# Reading a nanobody interface on DprA-like DNA processing chain A

The surface we are looking at is a patchwork of helix, strand and loop, where aromatic and aliphatic side chains lie beside aspartates and exposed backbone. It belongs to our target, DprA-like DNA processing chain A from Microbacteriaceae, and the binder covering it is a nanobody. All the structures and binding outcomes here are computed predictions, and none has been measured.

Target sequence: MSVRVLITGSREIKQRSTVAAAITQTWVDFGRQPLTVIHGNARGADKLAGQVARDNRGRATEEIHPAIWQPEGPNGPTDKLAGFTRNQKMVDLGADICLAFLKEGERNSGTRDCIRRAMKAGINVFETWEAADHVVVARNGATR

Starting nanobody: EVQLVESGGGLVQAGGSLRLSCVASGITSNSRFNAWYRQPPGNERDWVATITWRNTFYADSVKGRFTVSRDNAKNTLYLQMNSLEPEDTATYYCWDFQNNIWGQGTLVTVSS

Backbone model:
Amino acid sequence: MSVRVLITGSREIKQRSTVAAAITQTWVDFGRQPLTVIHGNARGADKLAGQVARDNRGRATEEIHPAIWQPEGPNGPTDKLAGFTRNQKMVDLGADICLAFLKEGERNSGTRDCIRRAMKAGINVFETWEAADHVVVARNGATR
Amino acid sequence: EVQLVESGGGLVQAGGSLRLSCVASGITSNSRFNAWYRQPPGNERDWVATITWRNTFYADSVKGRFTVSRDNAKNTLYLQMNSLEPEDTATYYCWDFQNNIWGQGTLVTVSS
Repeated sequence: MSVRVLITGSREIKQRSTVAAAITQTWVDFGRQPLTVIHGNARGADKLAGQVARDNRGRATEEIHPAIWQPEGPNGPTDKLAGFTRNQKMVDLGADICLAFLKEGERNSGTRDCIRRAMKAGINVFETWEAADHVVVARNGATR
Repeated sequence: EVQLVESGGGLVQAGGSLRLSCVASGITSNSRFNAWYRQPPGNERDWVATITWRNTFYADSVKGRFTVSRDNAKNTLYLQMNSLEPEDTATYYCWDFQNNIWGQGTLVTVSS
């Protein structure tokens, strides 16, 4: 039986190491039990989480739920709510834990929506923040 | 501030049973992600069992003998330990994943 890990996060998450560290820590925290990494295959956090899972196939598998933006086909109208519908579907399928990856300086609207749905369902959410792309972090202690 | 306090440890003969409790205090939390670890004398801390809001997970060495459960109204995590073996001798710790907080431990000694 695998541990079901729901991934949600900003499309602006760029550091694979941040995503990998959170997934690895989850694996350790569950006594190194196999993981099912659940994500929507959006760019950013989802794609990175998928890469981490594929690079660790002995310990992790993927469960992918892409949003269906054009349910009537490529010539049909865009369903502007598809991302929210997909988030609710993933939550309804159930997870043991949710890893949320947020980007400083962004609104993180889709991620916050998924967090809210996960919390309402009783799924514990662990947030990880990535610094804004243009924030210089190399400071001496005199500034902060 | 979250604080975890384990209790229920003691001396028991092989084949016996004990029930450990872990009471969380200090803040209101809806966390349902808790674990038991144990540290045998002179050894590293080993994972024993984890409970989430929907599932339980066990180390192979304790499957079928130990049961983790949680009483959310009392904010208390339990570990029911049956068919105890001398190899189960350890200090048992509870852990709250959400807050990354450990209890102080309760000693279980299983004599042959």

Numbering runs sequentially along each chain, without an antibody scheme. At the start, binder residues F33, W47, T50, T52 and F57 gather around target F30. The binder's CDR2 loop also covers target D96, CDR1 reaches target N124, and CDR3 lies against target D29 and F126. Each round makes substitutions in the best design so far, which we call the parent.

## Round 1: S31N+F97R

We begin with S31N in CDR1 and F97R in CDR3, and the pair scores above the parent. Binder S31 only grazes target N124, whereas N31 makes a backbone hydrogen bond to it. At binder position 97, arginine keeps phenylalanine's contacts with target D29 and F126, gives up target I97, and adds a salt bridge to D29. Either new polar interaction could contribute, and both substitutions go forward.

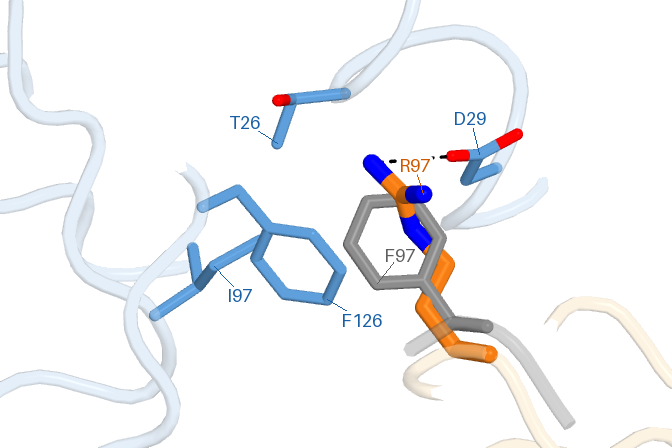
F97R beside target D29, I97 and F126, with the old side chain gray, the new one orange and target residues blue. The close-ups each come from a single predicted structure, whose polar contacts are dashed; a bond that most other predictions lack is treated as absent in the text.

## Round 2: R54P

R54P, in CDR2, is expected to hurt. The arginine sits near the like charge of target R4, but it also rests against target G94 and A95. Proline makes no lasting contact, and the binder shifts, gaining hydrogen bonds to target D29 while its W53 loses one to the target A95 backbone. Proline's constrained backbone may not suit this loop.

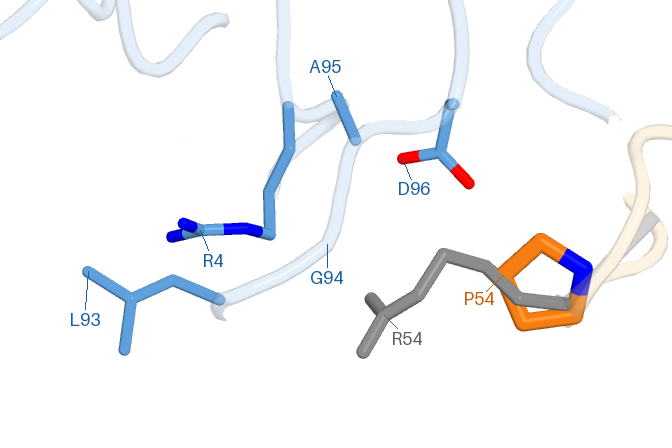
R54P with target R4, G94, A95 and D96.

## Round 3: F57Q

With F57Q in CDR2, the predicted effect is strongly negative. The phenylalanine lies against target M1, V3, F30 and D96, a largely hydrophobic patch. With glutamine, the binder cannot be placed reliably, so we have no new contacts to read. A flexible amide is probably a poor replacement for the ring.

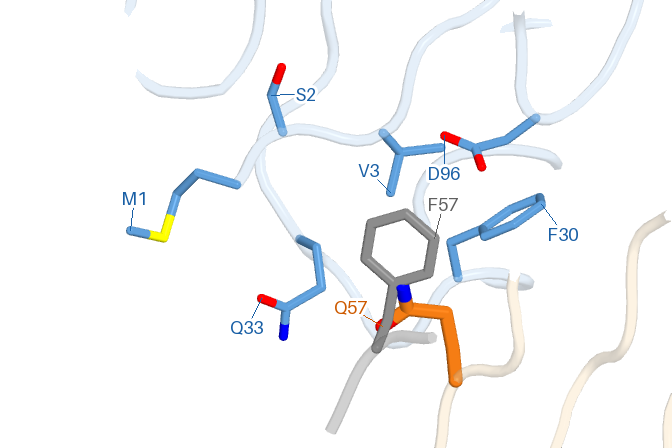
F57Q with target M1, V3, F30 and D96.

## Round 4: R97M+N100D

Two CDR3 substitutions, R97M+N100D, are expected to help. Methionine gives up the salt bridge but stays against target D29, and it touches target F30 in place of F126. Binder position 100 has no stable contact before or after. A flexible nonpolar chain may suit the surface around target F30, though we cannot separate the two effects. This becomes the parent.

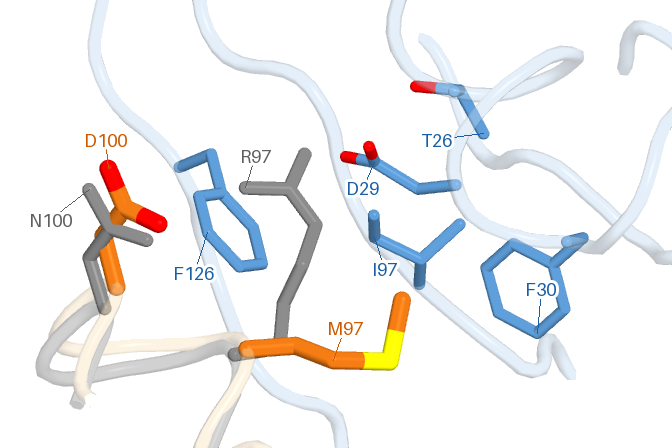
R97M+N100D with target D29, F30 and F126.

## Round 5: R32H+M97H

R32H in CDR1, together with M97H, scores far below the parent. Binder position 32 loses its faint contact with target G122 and N124. Binder H97 hydrogen-bonds to target D29 and meets F126, but leaves F30. Meanwhile binder F33 loses target N124 and F126, and binder Q98 loses its hydrogen bond to the target V125 backbone. The new bond apparently cannot repay those losses.

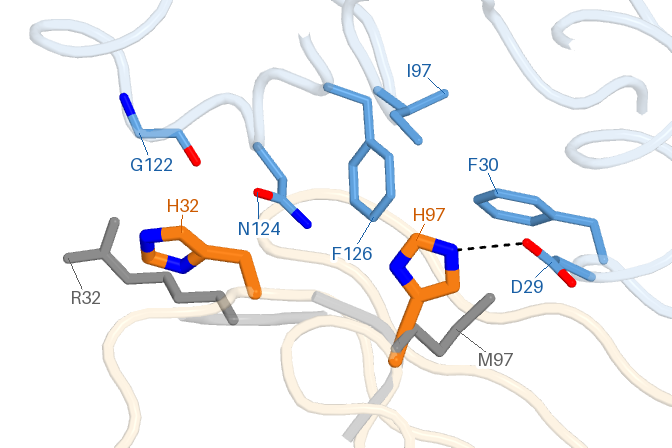
R32H+M97H with target D29, F30, N124 and F126.

## Round 6: R32Q+M97V

At the same positions, R32Q+M97V is expected to hurt badly. Glutamine, like arginine, only skims target N124. Valine loses methionine's contacts with target D29 and F30 and merely brushes F126 and R144. The short, branched side chain may lack the necessary reach, although the pair does not isolate it.

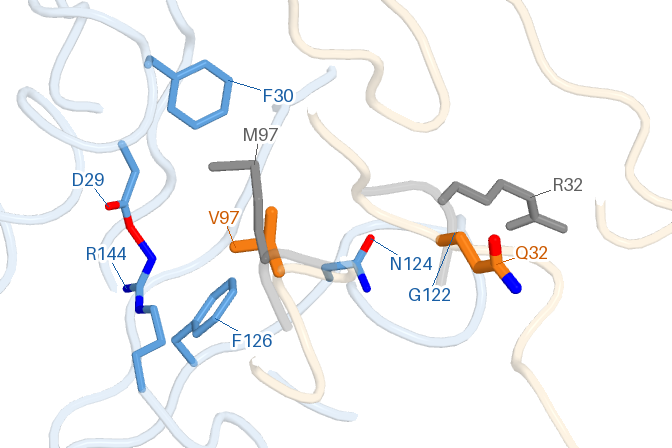
R32Q+M97V with target D29, F30, N124, F126 and R144.

## Round 7: F33M+M97E

Combining F33M in CDR1 with M97E has a large negative predicted effect. In the parent, binder F33 touches target F30, I97, N124 and F126, while binder M97 touches target D29 and F30. The variant has no dependable placement. Repulsion between glutamate and target D29 is a plausible cause, but the change at binder position 33 may also matter.

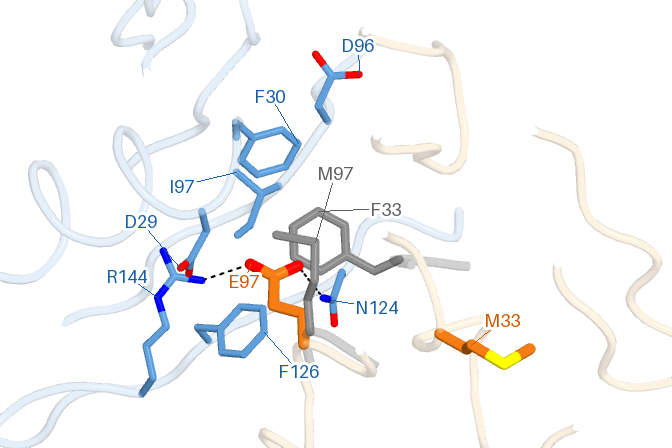
F33M+M97E with target D29, F30, I97, N124 and F126.

## Round 8: T50S+F57Y

The CDR2 pair T50S+F57Y scores far below the parent. Serine still touches target F30, and tyrosine keeps phenylalanine's partners while adding a hydrogen bond to target D96. Elsewhere, target I97 and F126 pass from binder F33 to binder M97, and binder Y37 bonds to the target D29 backbone. These contacts do not explain so large a drop.

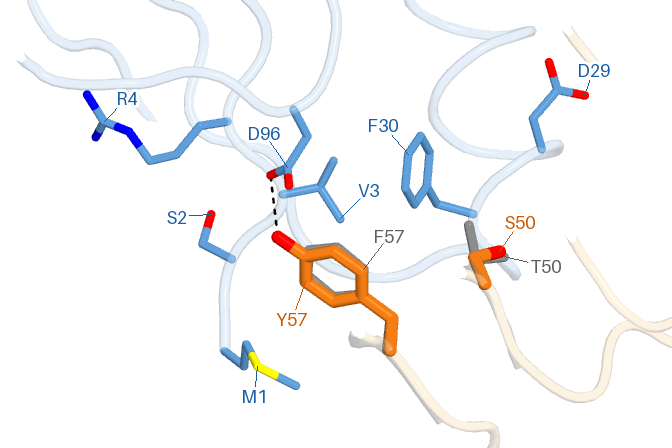
T50S+F57Y with target M1, V3, F30 and D96.

## Round 9: T50W+W53S

For T50W+W53S, also in CDR2, the predicted effect is strongly negative. Binder W50 keeps target F30 and adds contact with D29, including a hydrogen bond to its backbone. Binder S53 retains the bond to the target A95 backbone but loses G122 and I123. Binder R54 gains a salt bridge to target D96, while binder F33 again cedes target I97 and F126 to M97. Crowding at 50 or the missing ring at 53 could outweigh the gains.

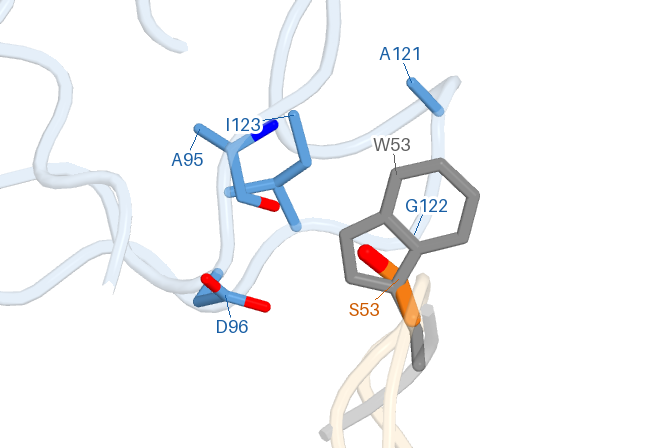
W53S with target A95, G122 and I123.

## Round 10: F33I

On its own, F33I scores far above the parent. Isoleucine keeps target F30, I97 and N124 and adds a backbone hydrogen bond to N124. It releases target F126, which binder M97 picks up, and binder Q98 loses its bond to target V125. We can credit this single substitution: a compact, beta-branched side chain may let the backbone settle against the target strand while preserving hydrophobic contact. We carry it forward.

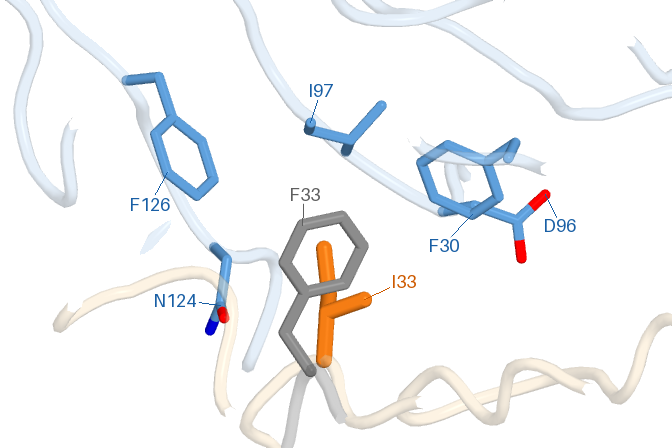
F33I with target F30, I97, N124 and F126.

## Round 11: Y58Q+W95T

Y58Q in CDR2 plus W95T in CDR3 is expected to hurt greatly. Binder position 58 hardly reaches target Q33 with either residue. Binder W95, however, lies against target D29 and R144, and threonine holds neither. Losing the broad indole surface seems the likelier cause.

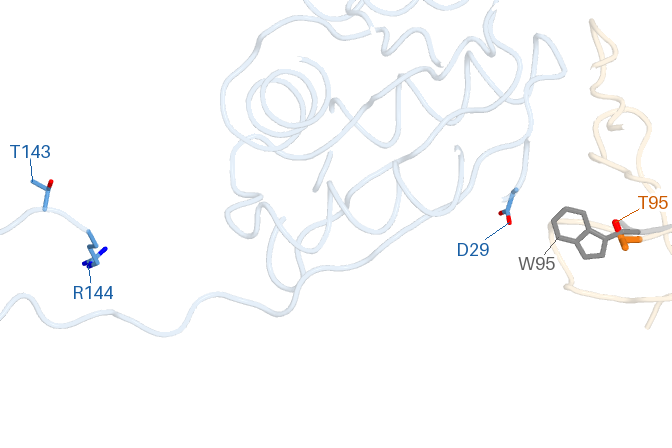
W95T with target D29, T143 and R144.

## Round 12: N31T+Q98Y

N31T in CDR1 with Q98Y in CDR3 scores below the parent. Threonine loses asparagine's contact with target G122 and its backbone hydrogen bond to target N124. Tyrosine trades a backbone-to-backbone bond with target G141 for contact with N124, F126 and N140, and binder D100 reaches target R144. The added packing may be worth less than the lost hydrogen bonds.

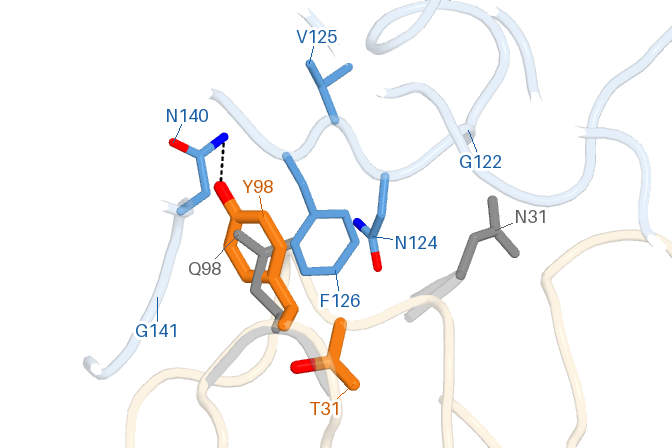
N31T+Q98Y with target G122, N124, F126, N140 and G141.

## Round 13: I33L+F57Y

The predicted effect of I33L+F57Y is negative. Leucine keeps isoleucine's partners and takes target F126 from binder M97, but lacks the backbone hydrogen bond to target N124. Tyrosine bonds to target D96 and the S2 backbone while losing M1. Branching at binder position 33 may matter, though tyrosine at 57 has now appeared in two losing pairs.

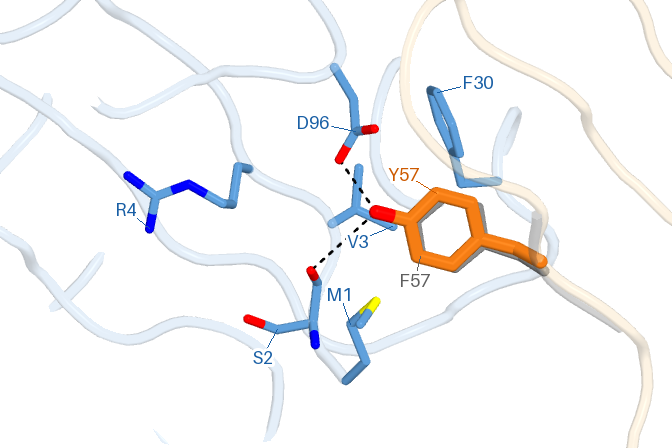
F57Y with target M1, S2, V3, F30 and D96.

## Round 14: R54H+W95L

R54H+W95L is expected to hurt. Histidine removes the like-charge pairing with target R4, but only grazes the region around target A95 and D96 where arginine rested. Leucine keeps target R144 and loses D29. Binder W53 also loses target I123 and its bond to A95, and binder M97 leaves target F30, although binder R32 gains a backbone bond to target N124. As in round 2, arginine's packing may outweigh its awkward charge.

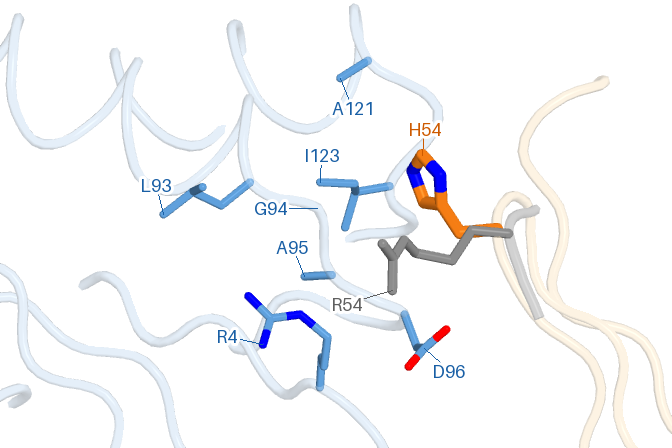
R54H with target R4, G94, A95, D96, A121 and I123.

## Round 15: I33K+T50I

I33K+T50I scores far below the parent. Both original side chains touch target F30, and the variant yields no trustworthy arrangement of the complex. Burying lysine's charge beside target F30 and I97 would probably be costly, and isoleucine may also fit poorly at binder position 50.

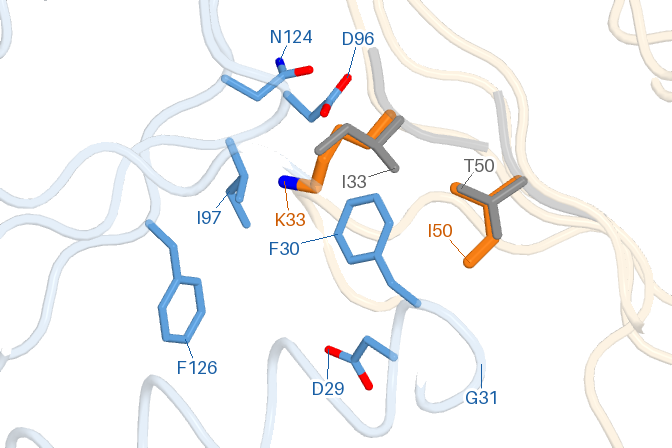
I33K+T50I with target F30, I97 and N124.

## Round 16: R32G+Y58F

R32G+Y58F scores about level with the parent. Before and after, binder position 32 just brushes target N124, and binder position 58 just brushes target Q33. Neither the arginine side chain nor the tyrosine hydroxyl seems to contribute much. The parent stays.

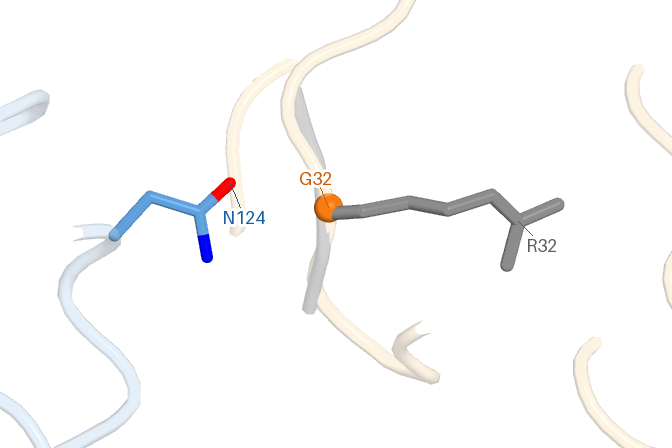
R32G with target N124.

## What this target wants from a binder

The best design comes from round 10 and carries S31N+F33I+F97M+N100D relative to the start. It scores far above the starting nanobody, and its interface is predicted with confidence.

Final sequence: EVQLVESGGGLVQAGGSLRLSCVASGITSNNRINAWYRQPPGNERDWVATITWRNTFYADSVKGRFTVSRDNAKNTLYLQMNSLEPEDTATYYCWDMQNDIWGQGTLVTVSS

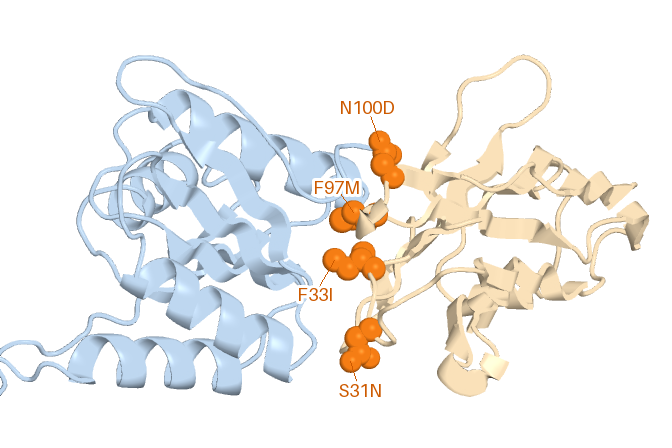
The final complex, with the target pale blue, the binder pale orange and side chains that differ from the start as orange spheres.

The predictions favor a largely nonpolar collar around target F30, built from binder I33, W47, T50, T52, F57 and M97. Single substitutions give the clearest evidence: isoleucine over phenylalanine at 33, and phenylalanine over glutamine at 57. Paired substitutions suggest a long, flexible, nonpolar chain at 97 and threonine at 50.

Around that collar, they favor backbone hydrogen bonds from binder N31 and I33 to target N124. They also favor keeping large side chains at the rim: binder W53 against target G122 and I123, binder R54 along target G94 to D96, and binder W95 against target D29 and R144. Binder positions 32 and 58 appear more tolerant.

The predictions argue against proline at binder position 54 and, less directly, against lysine at 33, glutamate, histidine or valine at 97, tyrosine at 57, and smaller residues in place of W53 or W95. On this surface, an extra hydrogen bond or salt bridge does not assure better predicted binding, so judge each by the packing that changes around it.